# Side-chain swaps in a nanobody against a Vibrio lytic transglycosylase

The target was phage membrane-bound lytic murein transglycosylase E from Vibrio, possibly a single domain of it. The site was largely helical, with hydrophobic side chains among charged ones and a loop carrying a phenylalanine.

Target sequence: MPPELVIAVITQESRFEAHAQSPKGAKGLMQLMDINSVGIDPFDVDSNVGRGTALLARLLNQYDDVRLALAAYNAGEGNVRKYGGIPPFKETQHYVSRVVAHYEQLK

Starting nanobody sequence: QVQLQESGGGLVQAGGSLRLSCTYSGQISRILVMGWFRQAPGKERETVATIYFKGDVTQYADAVKGRFTISRDNAKDTVYLEMNSLKPEDTAVYYCASLYVSSSGRVEINWGQGTQVTVSS

Backbone model:
């Protein structure tokens, strides 16, 4: 798991705000939804990053493609399956583009 | 562990300048990003500026672009925040923070104790 990718995701998701919460209920540094934070406090820095990193690592292994893994992280695996790739959502396409660009700068 | 110590805060008139320093020590080869955050009374903590150790890539909050500069001096193990054209709304406790890879291999955040910046009109 590239640590630089984790940093790029944190930057895009919360800009390092540990108590960030989105209108859709995403929480903390890596903006975990409830399904991904079962059993932890999503506002606890260590727990949030640990869980978010584990999710991202699984997606990277499953898709073997950084852009697809990021699309799944942002839009959900169901949408990546439904559309056979990066969904045609402006938010998700912008998210993937911005995270990849930032990751390449940090590498 | 990474240890952080802030300094350089104080009282300054609007339009003035300050330089904050954050000295880091410990497992510094594991640091990925450092940044400055601030919290004004009654407000949520907000990002001010970050610097990524690889390549010294910087990022700034919109409210401080063009006025603040984050930088790093590797020889002194110190990150600086140079604050110019200070406004009363910049009044806050300023925190240095580091994101580093812990001994368990996870990315963790460590926070400094904070330094007060007060900008009078």
């Amino acid at each position: 798991m590239p640590p630089e990718l984790v940093i790029a995701v944190i930057t895009q998701e919360s800009r390092f705000e540990a108590h960030a919460q989105s209108p859709k209920g995403a929480k903390g540094l890596m903006q975990l939804m409830d399904i991904n934070s079962v059993g932890i406090d999503p506002f606890d820095v260590d727990s949030n990053v640990g869980r978010g990193t584990a999710l991202l690592a699984r997606l990277l292994n499953q898709y073997d493609d950084v852009r697809l893994a990021l699309a799944a992280y942002n839009a959900g695996e169901g949408n990546v399956r439904k559309y056979g790739g990066i969904p045609p959502f402006k938010e998700t396409q912008h998210y993937v583009s911005r995270v990849v660009a930032h990751y390449e700068q940090l590498k | 562990q990474v240890q952080l110590q802030e300094s350089g805060g104080g009282l300054v008139q609007a339009g003035g300048s300050l330089r904050l320093s954050c000295t880091y020590s410990g497992q510094i080869s594991r640091i990925l990003v450092m940044g400055w955050f601030r919290q004004a009374p009654g407000k949520e903590r907000e990002t001010v500026a970050t610097i990524y150790f690889k390549g010294d890539v910087t990022q700034y909050a919109d409210a401080v672009k063009g006025r603040f500069t984050i930088s790093r001096d590797n020889a002194k193990d110190t990150v600086y925040l140079e604050m110019n054209s200070l406004k009363p709304e910049d009044t806050a406790v300023y925190y240095c923070a580091s994101l580093y890879v812990s001994s368990s291999g996870r990315v963790e955040i460590n926070w400094g104790q904070g330094t007060q910046v007060t900008v009078s009109s």

All structures and effects described here came from computational prediction, not measurement. Residues are numbered sequentially along each chain, not by an antibody scheme. Each trial modified the best design so far, called the template.

## Trial 1: p.Gln59Thr

Placed in the template, p.Gln59Thr left predicted binding about where it was. Gln59, in CDR2, had only grazed the target's Thr11, Arg15 and His102, and threonine made no lasting contact. There was apparently little to lose, and the template kept glutamine.

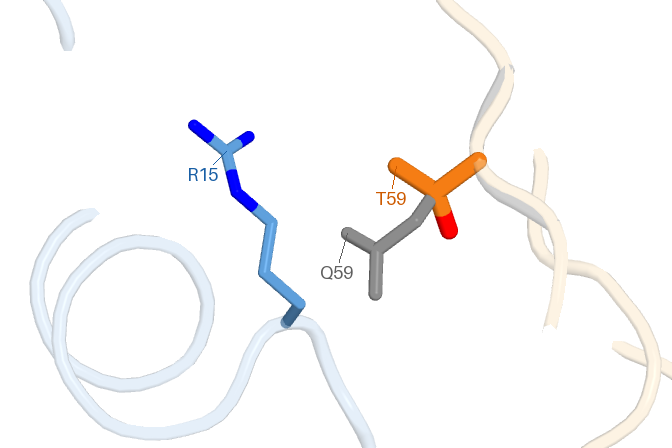
The p.Gln59Thr swap near target Arg15, with the old binder laid onto the new pose (old side chain gray, new orange, target residues blue). Here and below, any dashes link polar atoms that lie close in one sampled model; the text counts only contacts that most of the models share.

## Trial 2: p.Tyr52Arg

Incorporating p.Tyr52Arg reduced predicted affinity. This CDR2 tyrosine had rested against the target's Ile7, His102 and Leu106 and hydrogen-bonded to Thr11 and His102. The arginine variant could not be placed reliably and was dropped. A flexible, charged chain was probably a poor substitute for a ring that offered both flat packing and a hydroxyl.

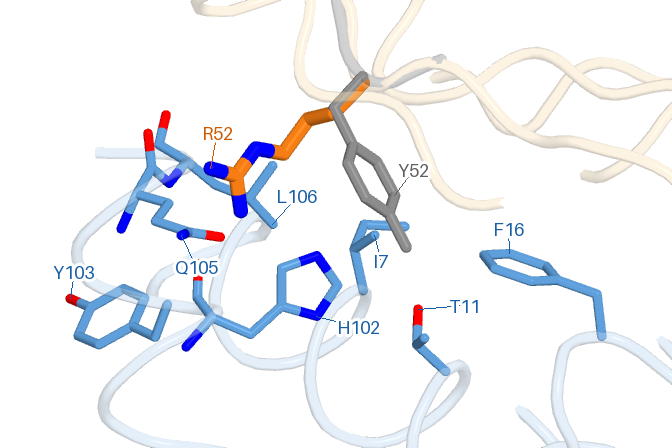
The p.Tyr52Arg variant laid onto the earlier pose, with target Ile7, Thr11, Phe16, His102 and Leu106.

## Trial 3: p.Arg106Lys

Introducing p.Arg106Lys into the binder kept its modelled affinity. Arg106, in CDR3, had formed a salt bridge with target Asp46, whereas lysine found no stable partner. The bridge therefore seemed dispensable, but with nothing gained, arginine stayed.

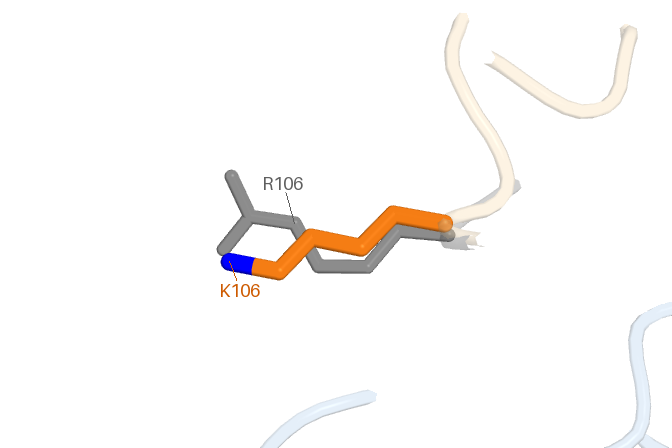
The p.Arg106Lys swap, with the old binder laid onto the new pose and no target residue near enough to draw.

## Trial 4: p.Thr50Ala and p.Leu99Glu

Together, p.Thr50Ala and p.Leu99Glu shifted predicted binding unfavorably. Thr50 in CDR2 and Leu99 in CDR3 had both leaned on target Phe16, with the leucine also reaching Ile7. The variant had no trustworthy pose and was discarded. A carboxylate beside those nonpolar residues was a plausible cause, although neither swap was tried alone.

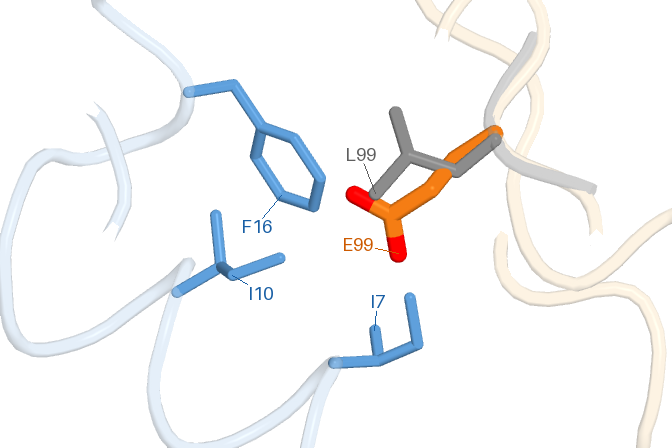
The p.Leu99Glu swap laid onto the earlier pose, with target Ile7, Ile10 and Phe16.

## Trial 5: p.Arg106Ser and p.Val107Thr

Incorporating p.Arg106Ser and p.Val107Thr did not appreciably alter computed affinity. Serine gave up the salt bridge to target Asp46. Where valine had packed against the target's Val6 and Val49, the similarly shaped but more polar threonine merely brushed Pro3 and Val6. This stretch of CDR3 seemed to tolerate looser contact, and the template was unchanged.

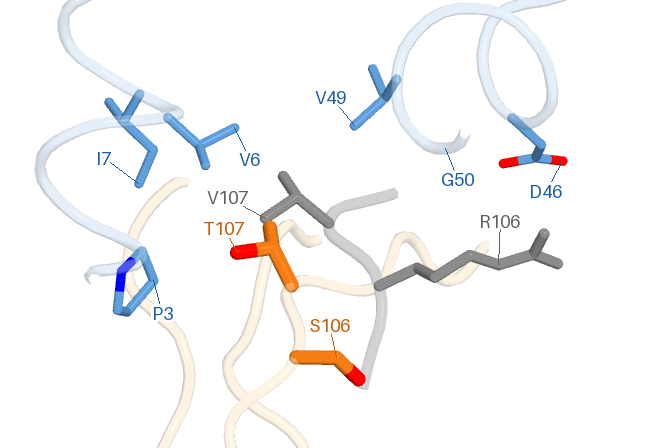
The p.Arg106Ser and p.Val107Thr swaps, with target Pro3, Val6, Asp46 and Val49.

## Trial 6: p.Leu32Val

Introducing p.Leu32Val raised predicted affinity, and the variant became the template. The shorter CDR1 side chain held on to target Ile7 but released Pro3, and the pose shifted. Framework Thr47 gained packing against target Arg15 and a backbone hydrogen bond to Glu17, while binder Val57 met target Gln105.

In exchange, binder Lys54 lost its hydrogen bond to the backbone of target Lys107, and binder Leu99 and Val107 left target Ile7 and Val6, respectively. The benefit may have come from this reseating more than from valine's own contact.

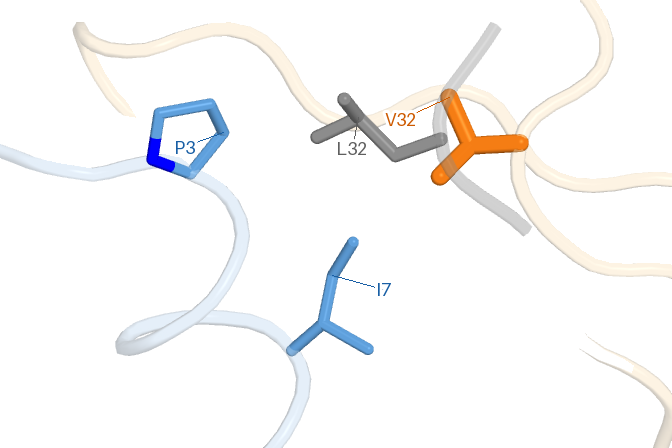
The p.Leu32Val swap beside target Pro3 and Ile7.

## Trial 7: p.Lys54Arg and p.Gln59Ile

Placed in the new template, p.Lys54Arg and p.Gln59Ile made predicted binding far worse. In CDR2, Lys54 had been skimming the target's Glu4, Leu106 and Lys107, and Gln59 now lay against target His102. With no dependable pose for the variant, the contacts could not explain so large a loss or assign it to either swap. Neither was kept.

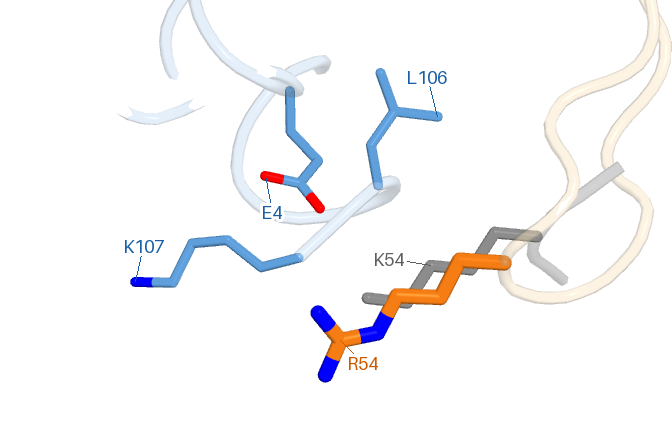
The p.Lys54Arg swap near target Glu4, Leu106 and Lys107.

## Trial 8: p.Val32Asn and p.Ile109Met

Incorporating p.Val32Asn and p.Ile109Met greatly boosted predicted affinity, and both entered the template. Asn32 touched target Ile7 as valine had. In CDR3, Met109 retained isoleucine's contact with target Val45 and also reached Phe16. Salt bridges formed from binder Arg45 to target Glu17 and from binder Arg106 to target Asp46, while the backbone of binder Thr47 lost its bond to Glu17.

Methionine's longer, unbranched chain may have filled the space beside the aromatic ring better, but the contributions of the two swaps could not be separated.

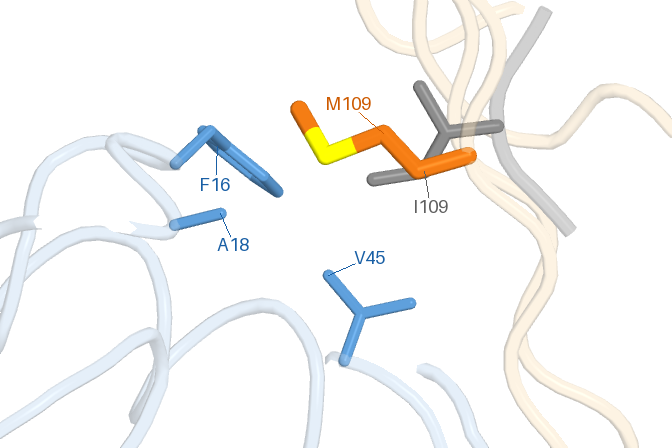
The p.Ile109Met swap, with target Phe16, Ala18 and Val45.

## Trial 9: p.Arg106Lys

Introducing p.Arg106Lys into this template kept expected affinity about the same. Arginine had both packed against target Asp46 and paired with its charge, while lysine hardly reached it. As in trial 3, the bridge seemed to add little, as is common where water competes for the charges. Arginine remained.

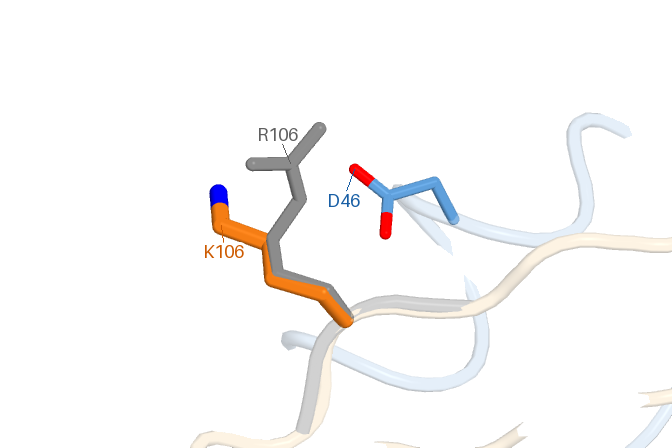
The p.Arg106Lys swap beside target Asp46.

## Trial 10: p.Asn32Ile

In the template, p.Asn32Ile shifted predicted binding sharply for the worse and was rejected. Asparagine had sat against target Ile7, and the isoleucine variant gave no convincing pose. The contacts did not explain this. Leucine and valine had both been accommodated here in earlier templates, so hydrophobicity alone was an unlikely cause.

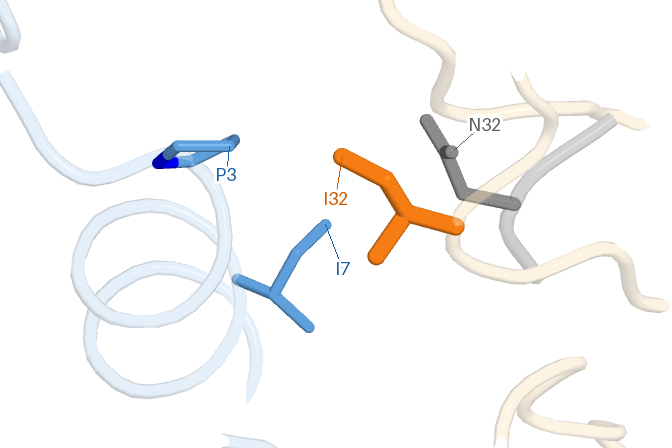
The p.Asn32Ile swap near target Pro3 and Ile7.

## Trial 11: p.Leu99Gly

Incorporating p.Leu99Gly left modelled affinity essentially unaltered. Leucine's contact with target Phe16 vanished, binder Thr50 also left that ring, and binder Asn32 and Val33 came away from target Ile7. Binder Tyr52 gained packing and a hydrogen bond with target Glu4, perhaps in compensation. Leucine stayed, but its removal alone now seemed insufficient to explain trial 4.

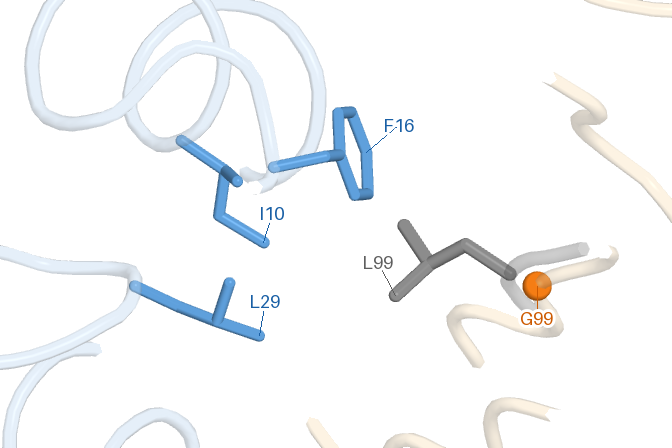
The p.Leu99Gly swap, with target Ile10, Phe16 and Leu29.

## Trial 12: p.Val107Lys

Introducing p.Val107Lys lowered predicted affinity. Valine had nestled against the target's Val45 and Val49, with its backbone hydrogen-bonded to Asp46. Lysine lay along Asp46, Val49 and Gly50 and took over the Asp46 salt bridge from binder Arg106, while binder Val101 lost target Ile7. Trading one bridge for another may not have repaid the lost contacts, and valine was retained.

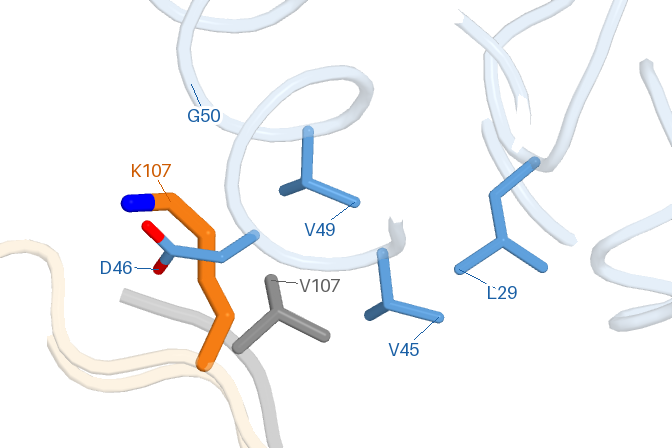
The p.Val107Lys swap, with target Val45, Asp46, Val49 and Gly50.

## Trial 13: p.Val33Phe and p.Gln59Pro

Placed together in the template, p.Val33Phe and p.Gln59Pro made computed binding much weaker. Val33, in CDR1, had spanned target Ile7 and Phe16, but phenylalanine met only Phe16. Proline nearly lost glutamine's contact with target His102. Binder Thr47 also let go of target Arg15, and binder Thr50 of Phe16, although binder Met109 picked up target Leu29.

The bulky ring may have wedged the surfaces apart, or proline may have distorted the CDR2 backbone. Both swaps were dropped.

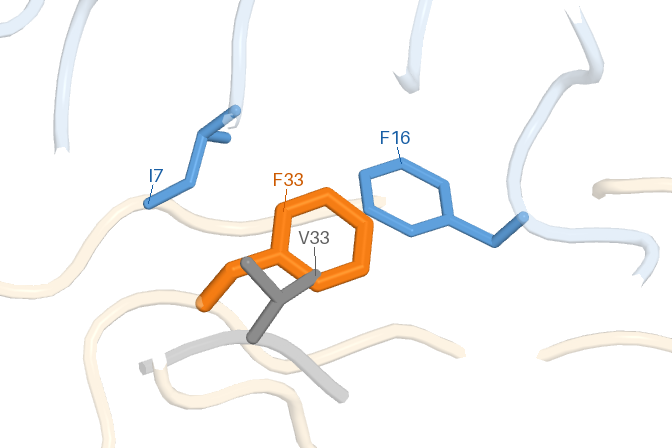
The p.Val33Phe swap beside target Ile7 and Phe16.

## Trial 14: p.Gly105Asn

Incorporating p.Gly105Asn boosted predicted affinity, and the swap was carried forward. The CDR3 glycine had made only glancing contact with the target's Asp46, Val49 and Gly50. Asparagine hydrogen-bonded to the backbone of target Met1 and packed against Met1 and Thr53. Elsewhere, binder Gln59 settled on target Thr11, and binder Lys54 lost a salt bridge to target Glu4. The amide probably gave the loop an anchor that glycine could not provide.

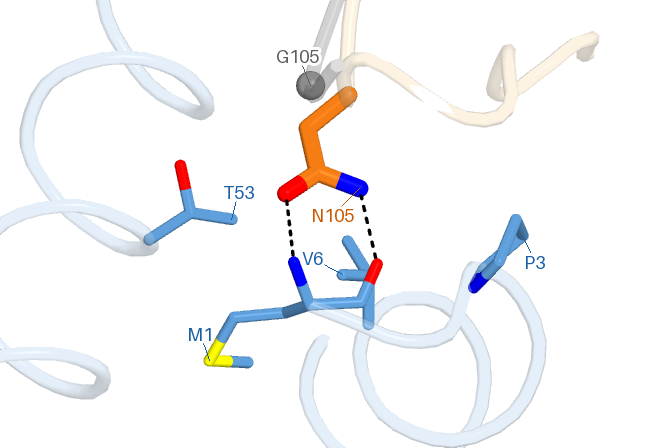
The p.Gly105Asn swap, with target Met1, Pro3, Val6 and Thr53.

## Trial 15: p.Val33Ile

Introducing p.Val33Ile kept expected affinity level. Isoleucine touched target Ile7 and Phe16 just as valine had. Binder Lys54 regained its bridge to target Glu4, while binder Met109 slipped off Phe16. An extra carbon apparently fitted without net benefit, so valine stayed.

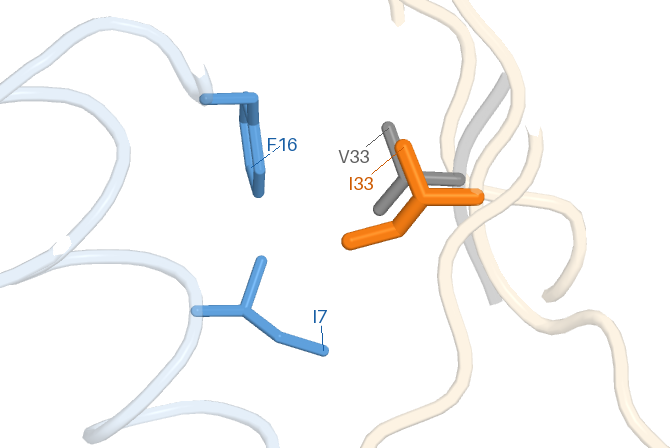
The p.Val33Ile swap beside target Ile7 and Phe16.

## Trial 16: p.Asn32Trp and p.Val107Arg

Placed in the template, p.Asn32Trp and p.Val107Arg left predicted binding much as it was, and neither was adopted. Tryptophan covered target Pro3 as well as Ile7. Arginine left target Val45, kept Val49, and engaged Asp46 through packing, hydrogen bonds and a salt bridge. Binder Tyr52 and Lys54 gained contacts with target Glu4, but binder Arg45, Gln59 and Val101 lost packing against target Glu17, Thr11 and Pro3, respectively. Gains and losses may have cancelled, and either swap could have masked the other.

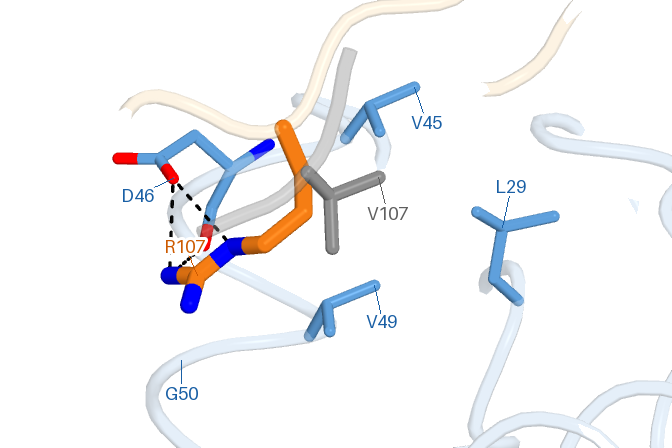
The p.Val107Arg swap, with target Val45, Asp46, Val49 and Gly50.

## Trial 17: p.Ser103Arg

Incorporating p.Ser103Arg did not noticeably alter predicted affinity. The CDR3 serine had scarcely reached target Met1 and Pro3, whereas arginine lay against Pro3. That contact was perhaps too modest to repay ordering a long side chain, and serine remained.

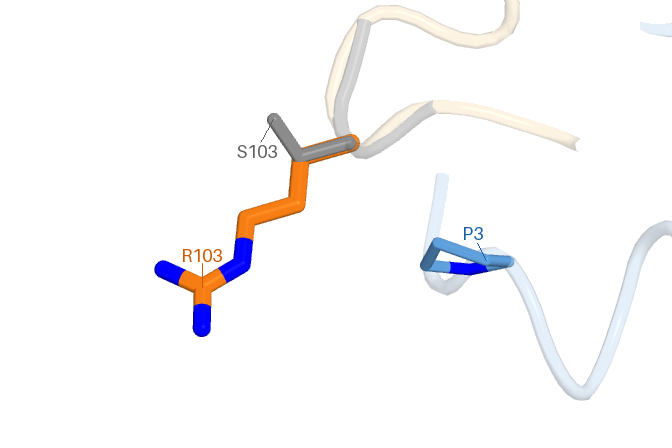
The p.Ser103Arg swap beside target Pro3.

## The final design and what the target wants

The best design came from trial 14. It carried p.Leu32Asn, p.Gly105Asn and p.Ile109Met, and was predicted to bind far better than the starting nanobody, with a confidently modelled interface.

Final sequence: QVQLQESGGGLVQAGGSLRLSCTYSGQISRINVMGWFRQAPGKERETVATIYFKGDVTQYADAVKGRFTISRDNAKDTVYLEMNSLKPEDTAVYYCASLYVSSSNRVEMNWGQGTQVTVSS

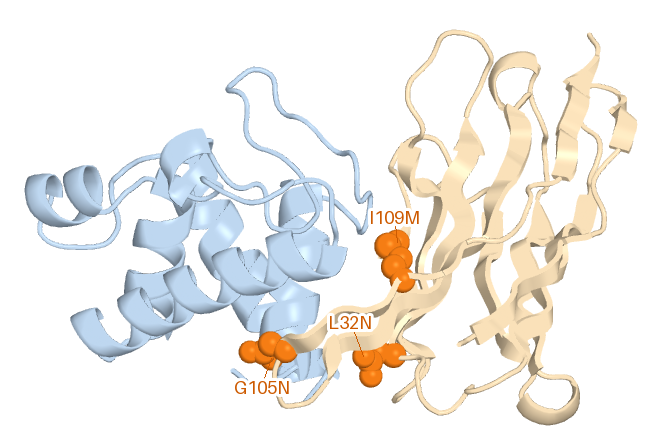
The final complex, with the target pale blue, the binder pale orange and side chains that differ from the start as orange spheres.

The predictions favored close, mostly nonpolar packing around target Ile7 and Phe16. The binder surrounded Phe16 with Val33, Phe37, Thr50, Leu99 and Met109, and covered Ile7 with Asn32, Val33, Tyr52 and Val101. Position 33 accepted valine or isoleucine, and position 52 preferred tyrosine to arginine. Flexible Met109 and polar Asn32 were favored as a pair, with no simple rule of size or polarity at 32.

Around that center, the predictions favored an amide at 105 that could reach the target's backbone, and valine over lysine at 107. Framework Arg45 and Thr47 held target Glu17 and Arg15, though neither was varied. Salt bridges to target Asp46 brought no evident gain.

The single swaps to avoid were arginine at 52, lysine at 107 and especially isoleucine at 32. Ala50 with Glu99 was also disfavored, as were, more strongly, Arg54 with Ile59 and Phe33 with Pro59, although these were only assessed as pairs.